User: Here is the target, an Rrf2 family transcriptional regulator from Eubacteriales: MVITRETDYALRILRALLDGELHTVGEIAQAELLPQAFAYKILKKLEKAGLLEILRGTAGGCRLAADLSRTSLYDLMTAIGEHSSLSACMEPGYDCSWRSSHGGCGVHCRLLEIQRKLDAELRAHTLQEILSDP

And here is the starting minibinder, 94 residues long: GESREEKKERVLEELKEIVRDFFEFMFEDAEENMKNKGISGASAKKLIEKKVEDMMNEIRQFLREEGFSEEEIEEIMKILEKLARKYLKEFYNQ

Predicted structure:
């Protein structure tokens, strides 16, 4: 749940680009053993977030566009849209009848604290750390 | 949790997004190749068609690994193939 398929593929793509060189989508998919068809969606998300650049055409490819020592795992998960709340009751706009009728909810508060600690841990680890030891 | 039918619908919507992003990527590549390399529309078309076939085969394998029955897979693939034909038609008409 925390590390989804899309997060895993995003990490693999970035690992393939650590040398700073231009690599085709096919080369990345082959090197990292991921389905090429599933890479395109993630490549667009990573490009939009500024983590890589995509050069179009036959002579094109992908290469890093960001300093991964300054990019956290939290930042990556945000870029690909995988960051989610631990519980439905923490989502904006969730209407909890129990909380409304009781003036608050201890379970909700404790889950918010746990969520905060999880997010802090994800922010504490850079992509350079995560990807440097194959 | 998530019922089998809810899983099928969620996966179908994710795969539609994958198909869309694939075609956007392919169209941008084709435009660059035709603009800068003199590659004909016919050659660009053939390259894209080959890549579409490869994509569909990878999606079929993904669906098998997710545990869908062959009947469920054919249902999903029929929808995705229709979507791909729509995108290919749009490319051929530009």
């Amino acid at each position: 749940m925390v590390i989804t398929r899309e997060t895993d593929y995003a990490l693999r793509i970035l690992r393939a680009l650590l040398d700073g060189e231009l690599h085709t989508v096919g080369e990345i998919a082959q090197a990292e053993l991921l389905p090429q068809a599933f890479a395109y969606k993630i490549l667009k998300k990573l490009e939009k977030a500024g983590l890589l650049e995509i050069l179009r055409g036959t002579a094109g490819g992908c290469r890093l566009a960001a300093d991964l020592s300054r990019t956290s795992l939290y930042d990556l998960m945000t870029a690909i849209g995988e960051h989610s709340s631990l519980s439905a009751c923490m989502e904006p706009g969730y209407d909890c009848s129990w909380r409304s009728s009781h003036g608050g909810c201890g379970v909700h508060c404790r889950l918010l604290e746990i969520q905060r600690k999880l997010d802090a841990e994800l922010r504490a680890h850079t992509l350079q750390e995560i990807l440097s030891d194959p | 949790g998530e019922s089998r039918e809810e899983k099928k619908e969620r996966v179908l919507e994710e795969l539609k997004e994958i198909v869309r992003d694939f075609f956007e990527f392919m169209f941008e590549d084709a435009e660059e190749n035709m603009k800068n390399k003199g590659i004909s529309g016919a050659s660009a078309k053939k390259l894209i068609e080959k890549k579409v076939e490869d994509m569909m085969n990878e999606i079929r394998q993904f669906l098998r690994e997710e545990g869908f029955s062959e009947e469920e897979i054919e249902e999903i693939m029929k929808i995705l193939e229709k979507l791909a034909r729509k995108y290919l038609k749009e490319f051929y008409n530009q």

Where do they meet?

Advisor: The binder's first helix runs along target F38, Y40, K41 and K44 to the R56–T58 loop. Its second helix meets target P35–F38 and R5. All structures and binding effects here are computed estimates that only experiments could confirm. Each variant is compared with the template, the best design so far.

User: What does E17R do to the binder?

Advisor: The modelled interaction gets weaker. E17 forms a salt bridge with target K41, and arginine replaces that attraction with likely repulsion.

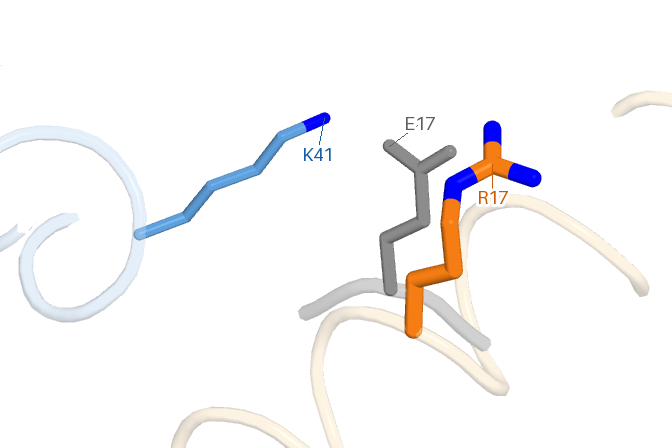
E17R beside target K41, with the old side chain gray, the new one orange and target residues blue. Throughout, dashed lines are the polar contacts of just the one model drawn; the text goes by what most predictions agree on, which may be fewer bonds.

User: And F22V+F62Q?

Advisor: The pair is expected to hurt. V22 still touches target Y40 and adds A37, but Q62 trades target R5 and F38 for P35. Binder E17 also loses its salt bridge. Neither substitution can be blamed separately.

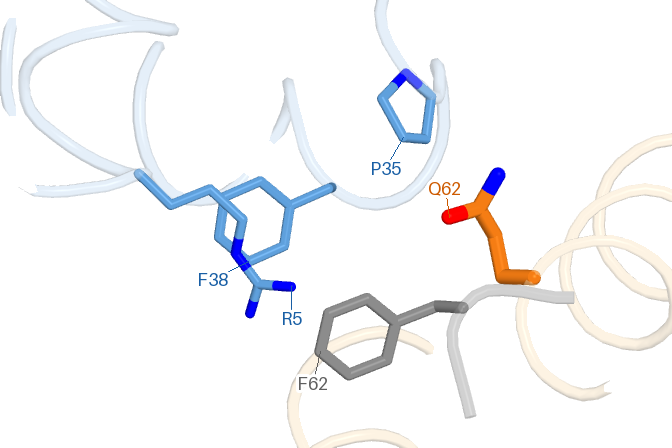
F62Q with target R5, P35 and F38.

User: What about F62L?

Advisor: It is predicted to be harmless, without displacing the template. Leucine exchanges target R5 for P35 and keeps F38, so a smaller hydrophobic side chain seems sufficient, although binder L15, M55 and E58 lose some packing.

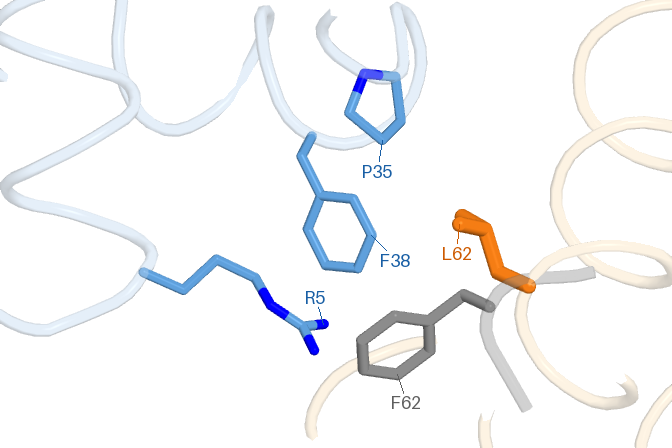
F62L with target R5, P35 and F38.

User: How does E28R+D29Y fare?

Advisor: The modelled interface deteriorates. R28 puts positive charge beside target R56, where E28 makes a salt bridge. Y29 leans on R56 but drops the hydrogen bond from D29 to the target's G57 backbone. Either loss could matter.

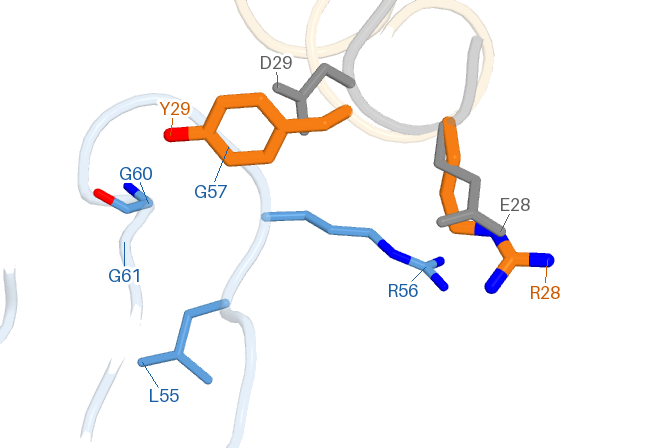
E28R+D29Y near target R56 and G57.

User: E24F+I59E?

Advisor: The predicted effect is strongly negative, and the binder can no longer be placed reliably. The pair removes the E24 salt bridge to target K44 and puts a charge at I59, which only grazes target F38 and may support the binder's core.

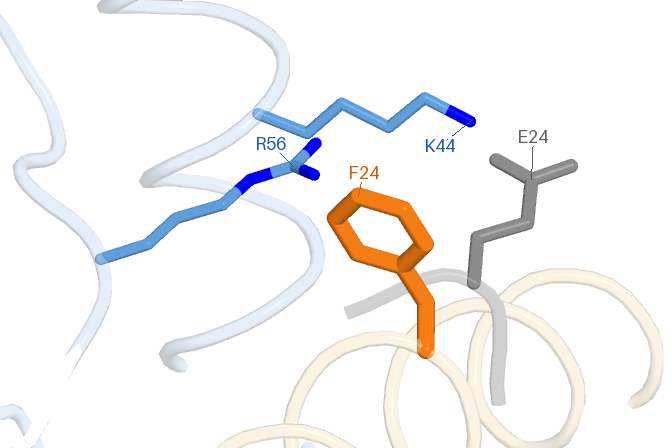
E24F with target K44 and R56.

User: What if E17R+F62L are combined?

Advisor: The modelled interaction weakens. L62 again meets target P35 and F38, while R17 loses the K41 salt bridge and finds no lasting partner. Since F62L alone is neutral, E17R is the likely cause.

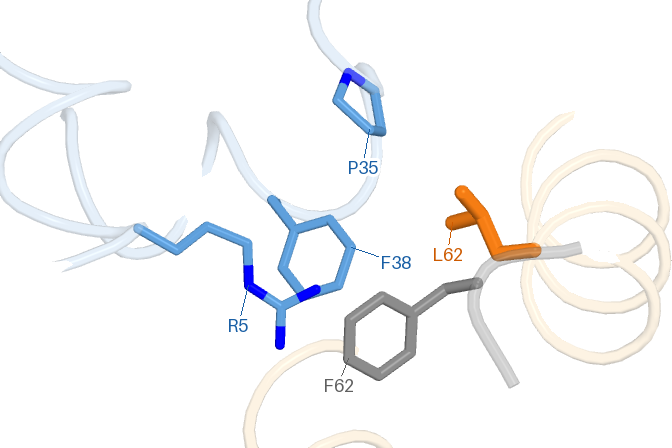
F62L among target R5, P35 and F38.

User: F25L+N33I?

Advisor: This is expected to hurt badly, leaving the binding arrangement uncertain. In the template, F25 nestles among target V25, Y40, I54 and R56, and N33 hydrogen-bonds to target T58. Leucine may underfill that pocket, and isoleucine's side chain cannot make those bonds.

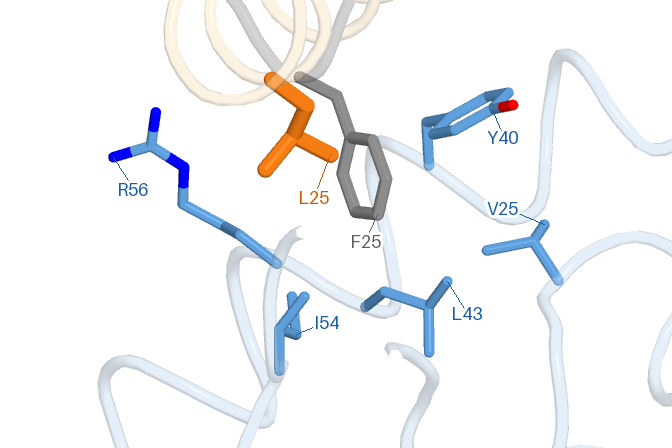
F25L with target V25, Y40, I54 and R56.

User: And F25L+E28N?

Advisor: The modelled interface deteriorates sharply, with no dependable placement. Both the ring and the charge that meet target R56 are gone. F25L recurs, making it suspect, but it is not isolated.

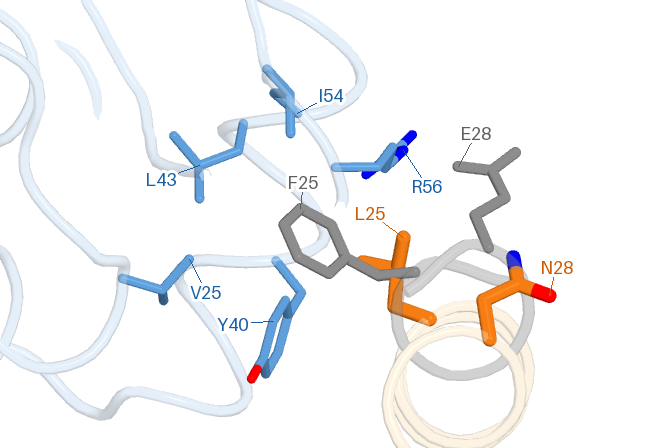
F25L+E28N with target V25, Y40, I54 and R56.

User: What does M26H do?

Advisor: The modelled interaction gets stronger, and this becomes the template. Methionine simply rests against target Y40, whereas histidine also hydrogen-bonds to it, and binder D21 gains contact with that ring. A polar ring plausibly suits tyrosine's mixed character.

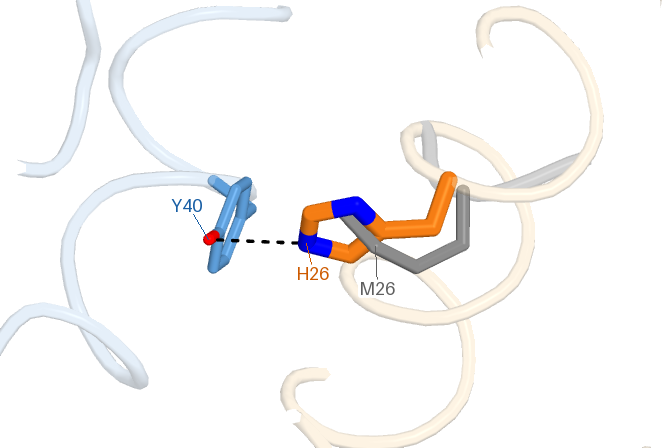
M26H beside target Y40.

User: F25E+L47Q+E58Q?

Advisor: The trio is predicted to be very harmful, and no trustworthy complex emerges. L47 has no consistent target contact, while E58 hydrogen-bonds to the backbone of target Q36 and A37. Placing a charge in the largely hydrophobic pocket around binder F25 is a plausible cause.

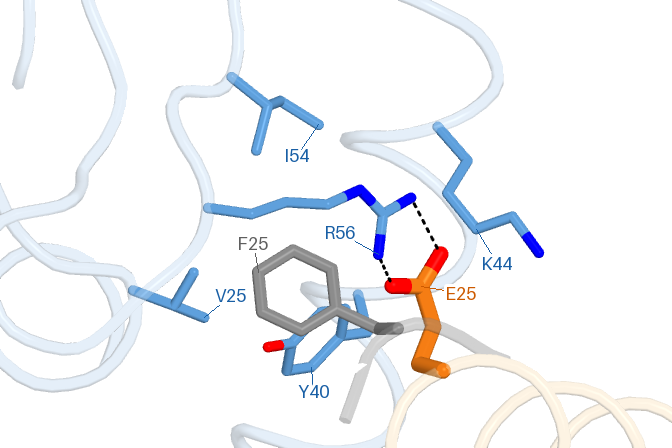
F25E with target V25, Y40, I54 and R56.

User: How about F25I+N33H?

Advisor: The predicted effect is severely negative, and the binder's position is unresolved. Branched isoleucine may fit poorly where a flat ring lies against target Y40, though histidine could also disturb the bonds to target T58.

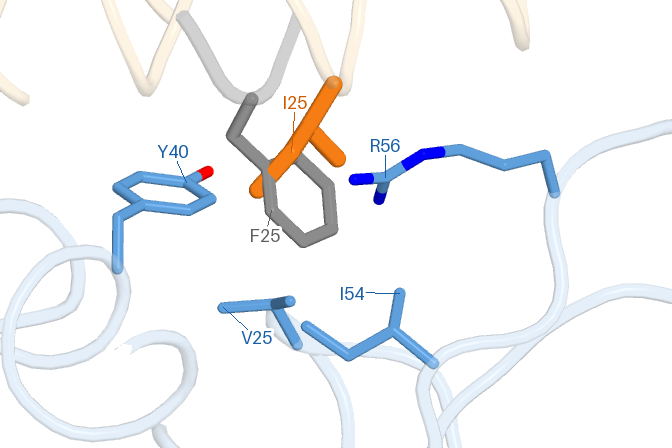
F25I with target V25, Y40, I54 and R56.

User: F22A+F25Y?

Advisor: The modelled interface improves, and both substitutions join the template. Y25 keeps the phenylalanine's contacts with target V25, Y40, I54 and R56, and little A22 still touches Y40. Binder H26 loses its hydrogen bond, so the contacts don't explain the gain.

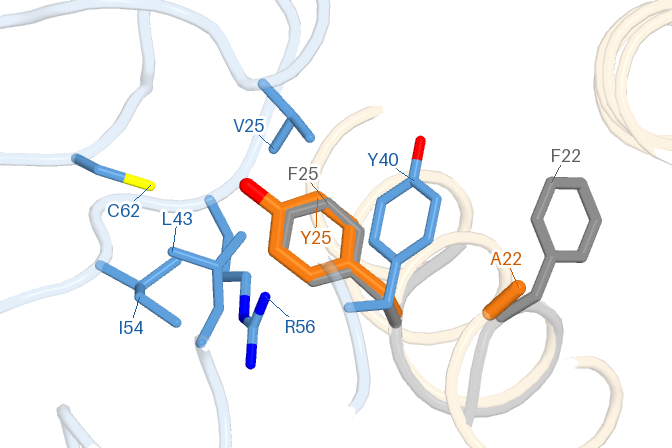
F22A+F25Y with target V25, Y40, I54 and R56.

User: What happens with I59F+E71G?

Advisor: The modelled interaction gets much weaker. F59 reaches target F38, but the first helix's contacts rearrange, with binder E14 replacing E17 at target K41. Position 71 stays off the interface, though glycine could destabilize the third helix.

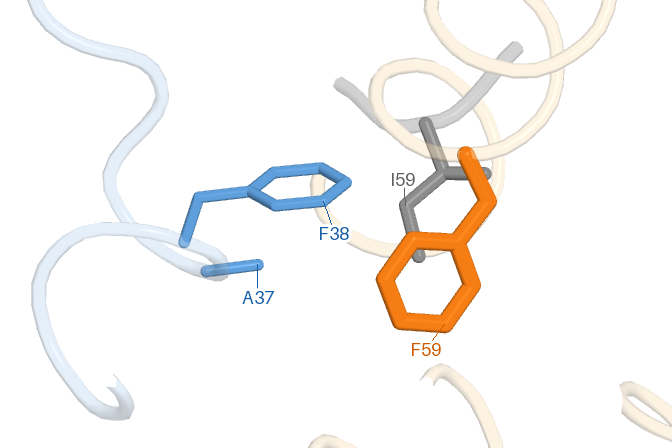
I59F with target A37 and F38.

User: D29N+N33E+K37E?

Advisor: These are expected to help, and all are carried forward. N29 preserves the hydrogen bond to the target's G57 backbone, and E33 lies against G57 and T58. In the binder's loop, where K37 makes no lasting contact, E37 takes over hydrogen bonding to T58's backbone and side chain. That may secure the loop, although no substitution is tested alone.

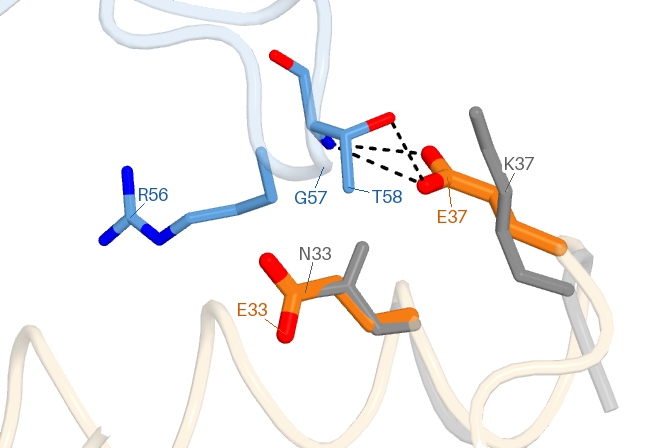
N33E+K37E with target R56, G57 and T58.

User: I39V+I59F+N93A?

Advisor: The modelled interface deteriorates markedly. V39 and A93, like their predecessors, stay clear of the target. F59 again meets target F38, while binder Y25, E28 and E32 lose their packing against target R56. Extra bulk at 59 may shift the helices.

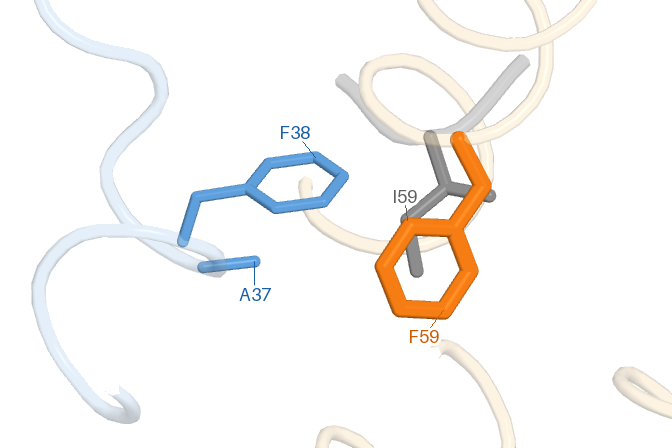
I59F beside target A37 and F38.

User: And E28K+E58Q?

Advisor: The predicted effect is strongly negative, with no reliable docking arrangement. Lysine reverses the charge facing target R56, probably turning a salt bridge into repulsion. Glutamine also neutralizes E58, beside the target's Q36–A37 backbone.

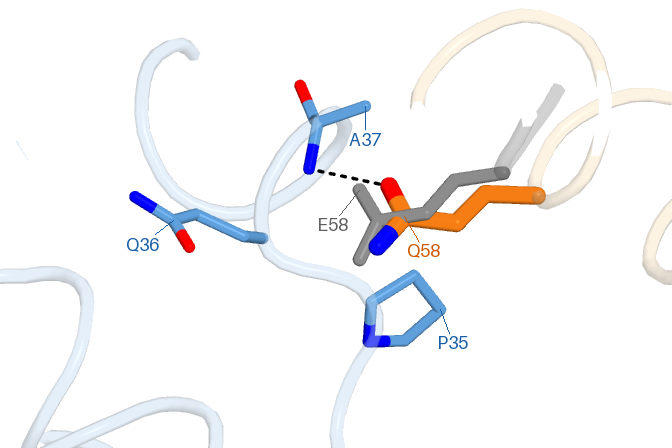
E58Q with target P35, Q36 and A37.

User: What about E32Y+E58Q?

Advisor: The modelled interaction is essentially unchanged, so the template stays. Y32 covers target R56 and G57 as glutamate does. Q58 loses the hydrogen bond to target Q36 but keeps the one to A37. This tolerance points to E28K as the main problem in the previous variant.

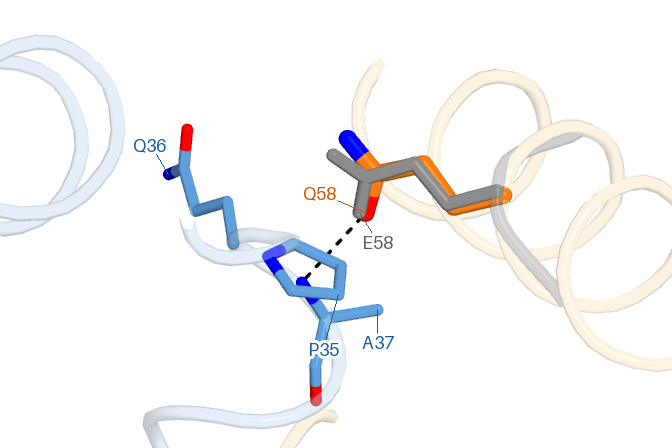
E58Q beside target P35, Q36 and A37.

User: And E32Y alone?

Advisor: It is predicted to be harmless, and is not adopted. Either side chain rests on target R56 and G57, suggesting that this contact needs no charge.

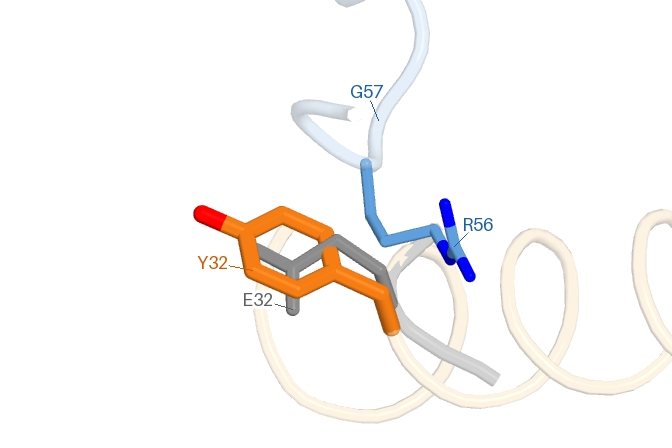
E32Y with target R56 and G57.

User: E14D+E58Q?

Advisor: The pair is expected to hurt. In the template, E14 makes a salt bridge with target R5, despite the nearby target E6, and the shorter aspartate loses it. Q58 again holds only target A37. Given that E58Q is tolerated with E32Y, E14D is the likelier cause.

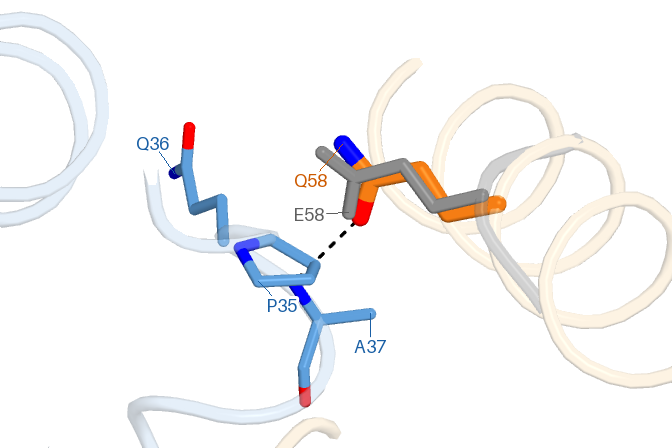
E58Q near target P35, Q36 and A37.

User: Which design comes out best?

Advisor: The one carrying F22A+F25Y+M26H+D29N+N33E+K37E. Its modelled interaction is far stronger than the starting design's, and its interface is predicted with confidence: GESREEKKERVLEELKEIVRDAFEYHFENAEEEMKNEGISGASAKKLIEKKVEDMMNEIRQFLREEGFSEEEIEEIMKILEKLARKYLKEFYNQ

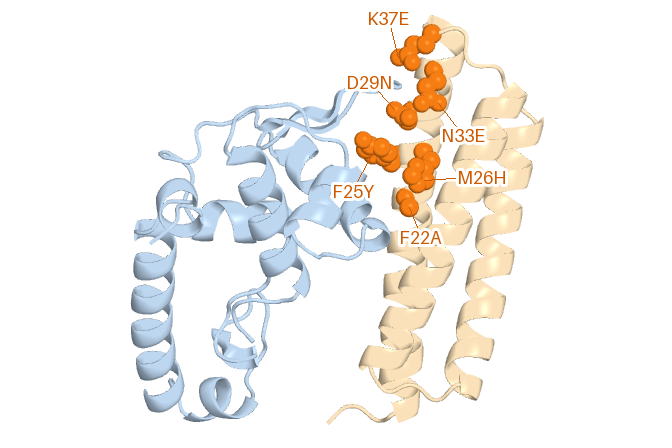
The final complex, with the target pale blue, the binder pale orange and side chains that differ from the start as orange spheres.

User: So what does this target want from a binder?

Advisor: The predictions favor an aromatic ring at binder position 25, among target V25, Y40, I54 and R56. Beside Y40, they favor histidine at 26 and accept alanine at 22. Hydrophobic residues at 15, 18 and 62 cover target F38, with leucine serving as well as phenylalanine at 62.

Around these, they favor glutamates facing the target's positive charges: binder E17 at K41, E24 at K44, E28 at R56, and E14 and E66 at R5. Binder N29, E33 and E37 together hold the target's G57–T58 loop, and glutamate or glutamine at 58 hydrogen-bonds to the target's A37 backbone.

They disfavor positive charge at binder 17 or 28, a shorter side chain at 14, a non-aromatic residue at 25, and phenylalanine or glutamate at 59. Apart from position 17, those warnings rest on variants with several substitutions and are less certain.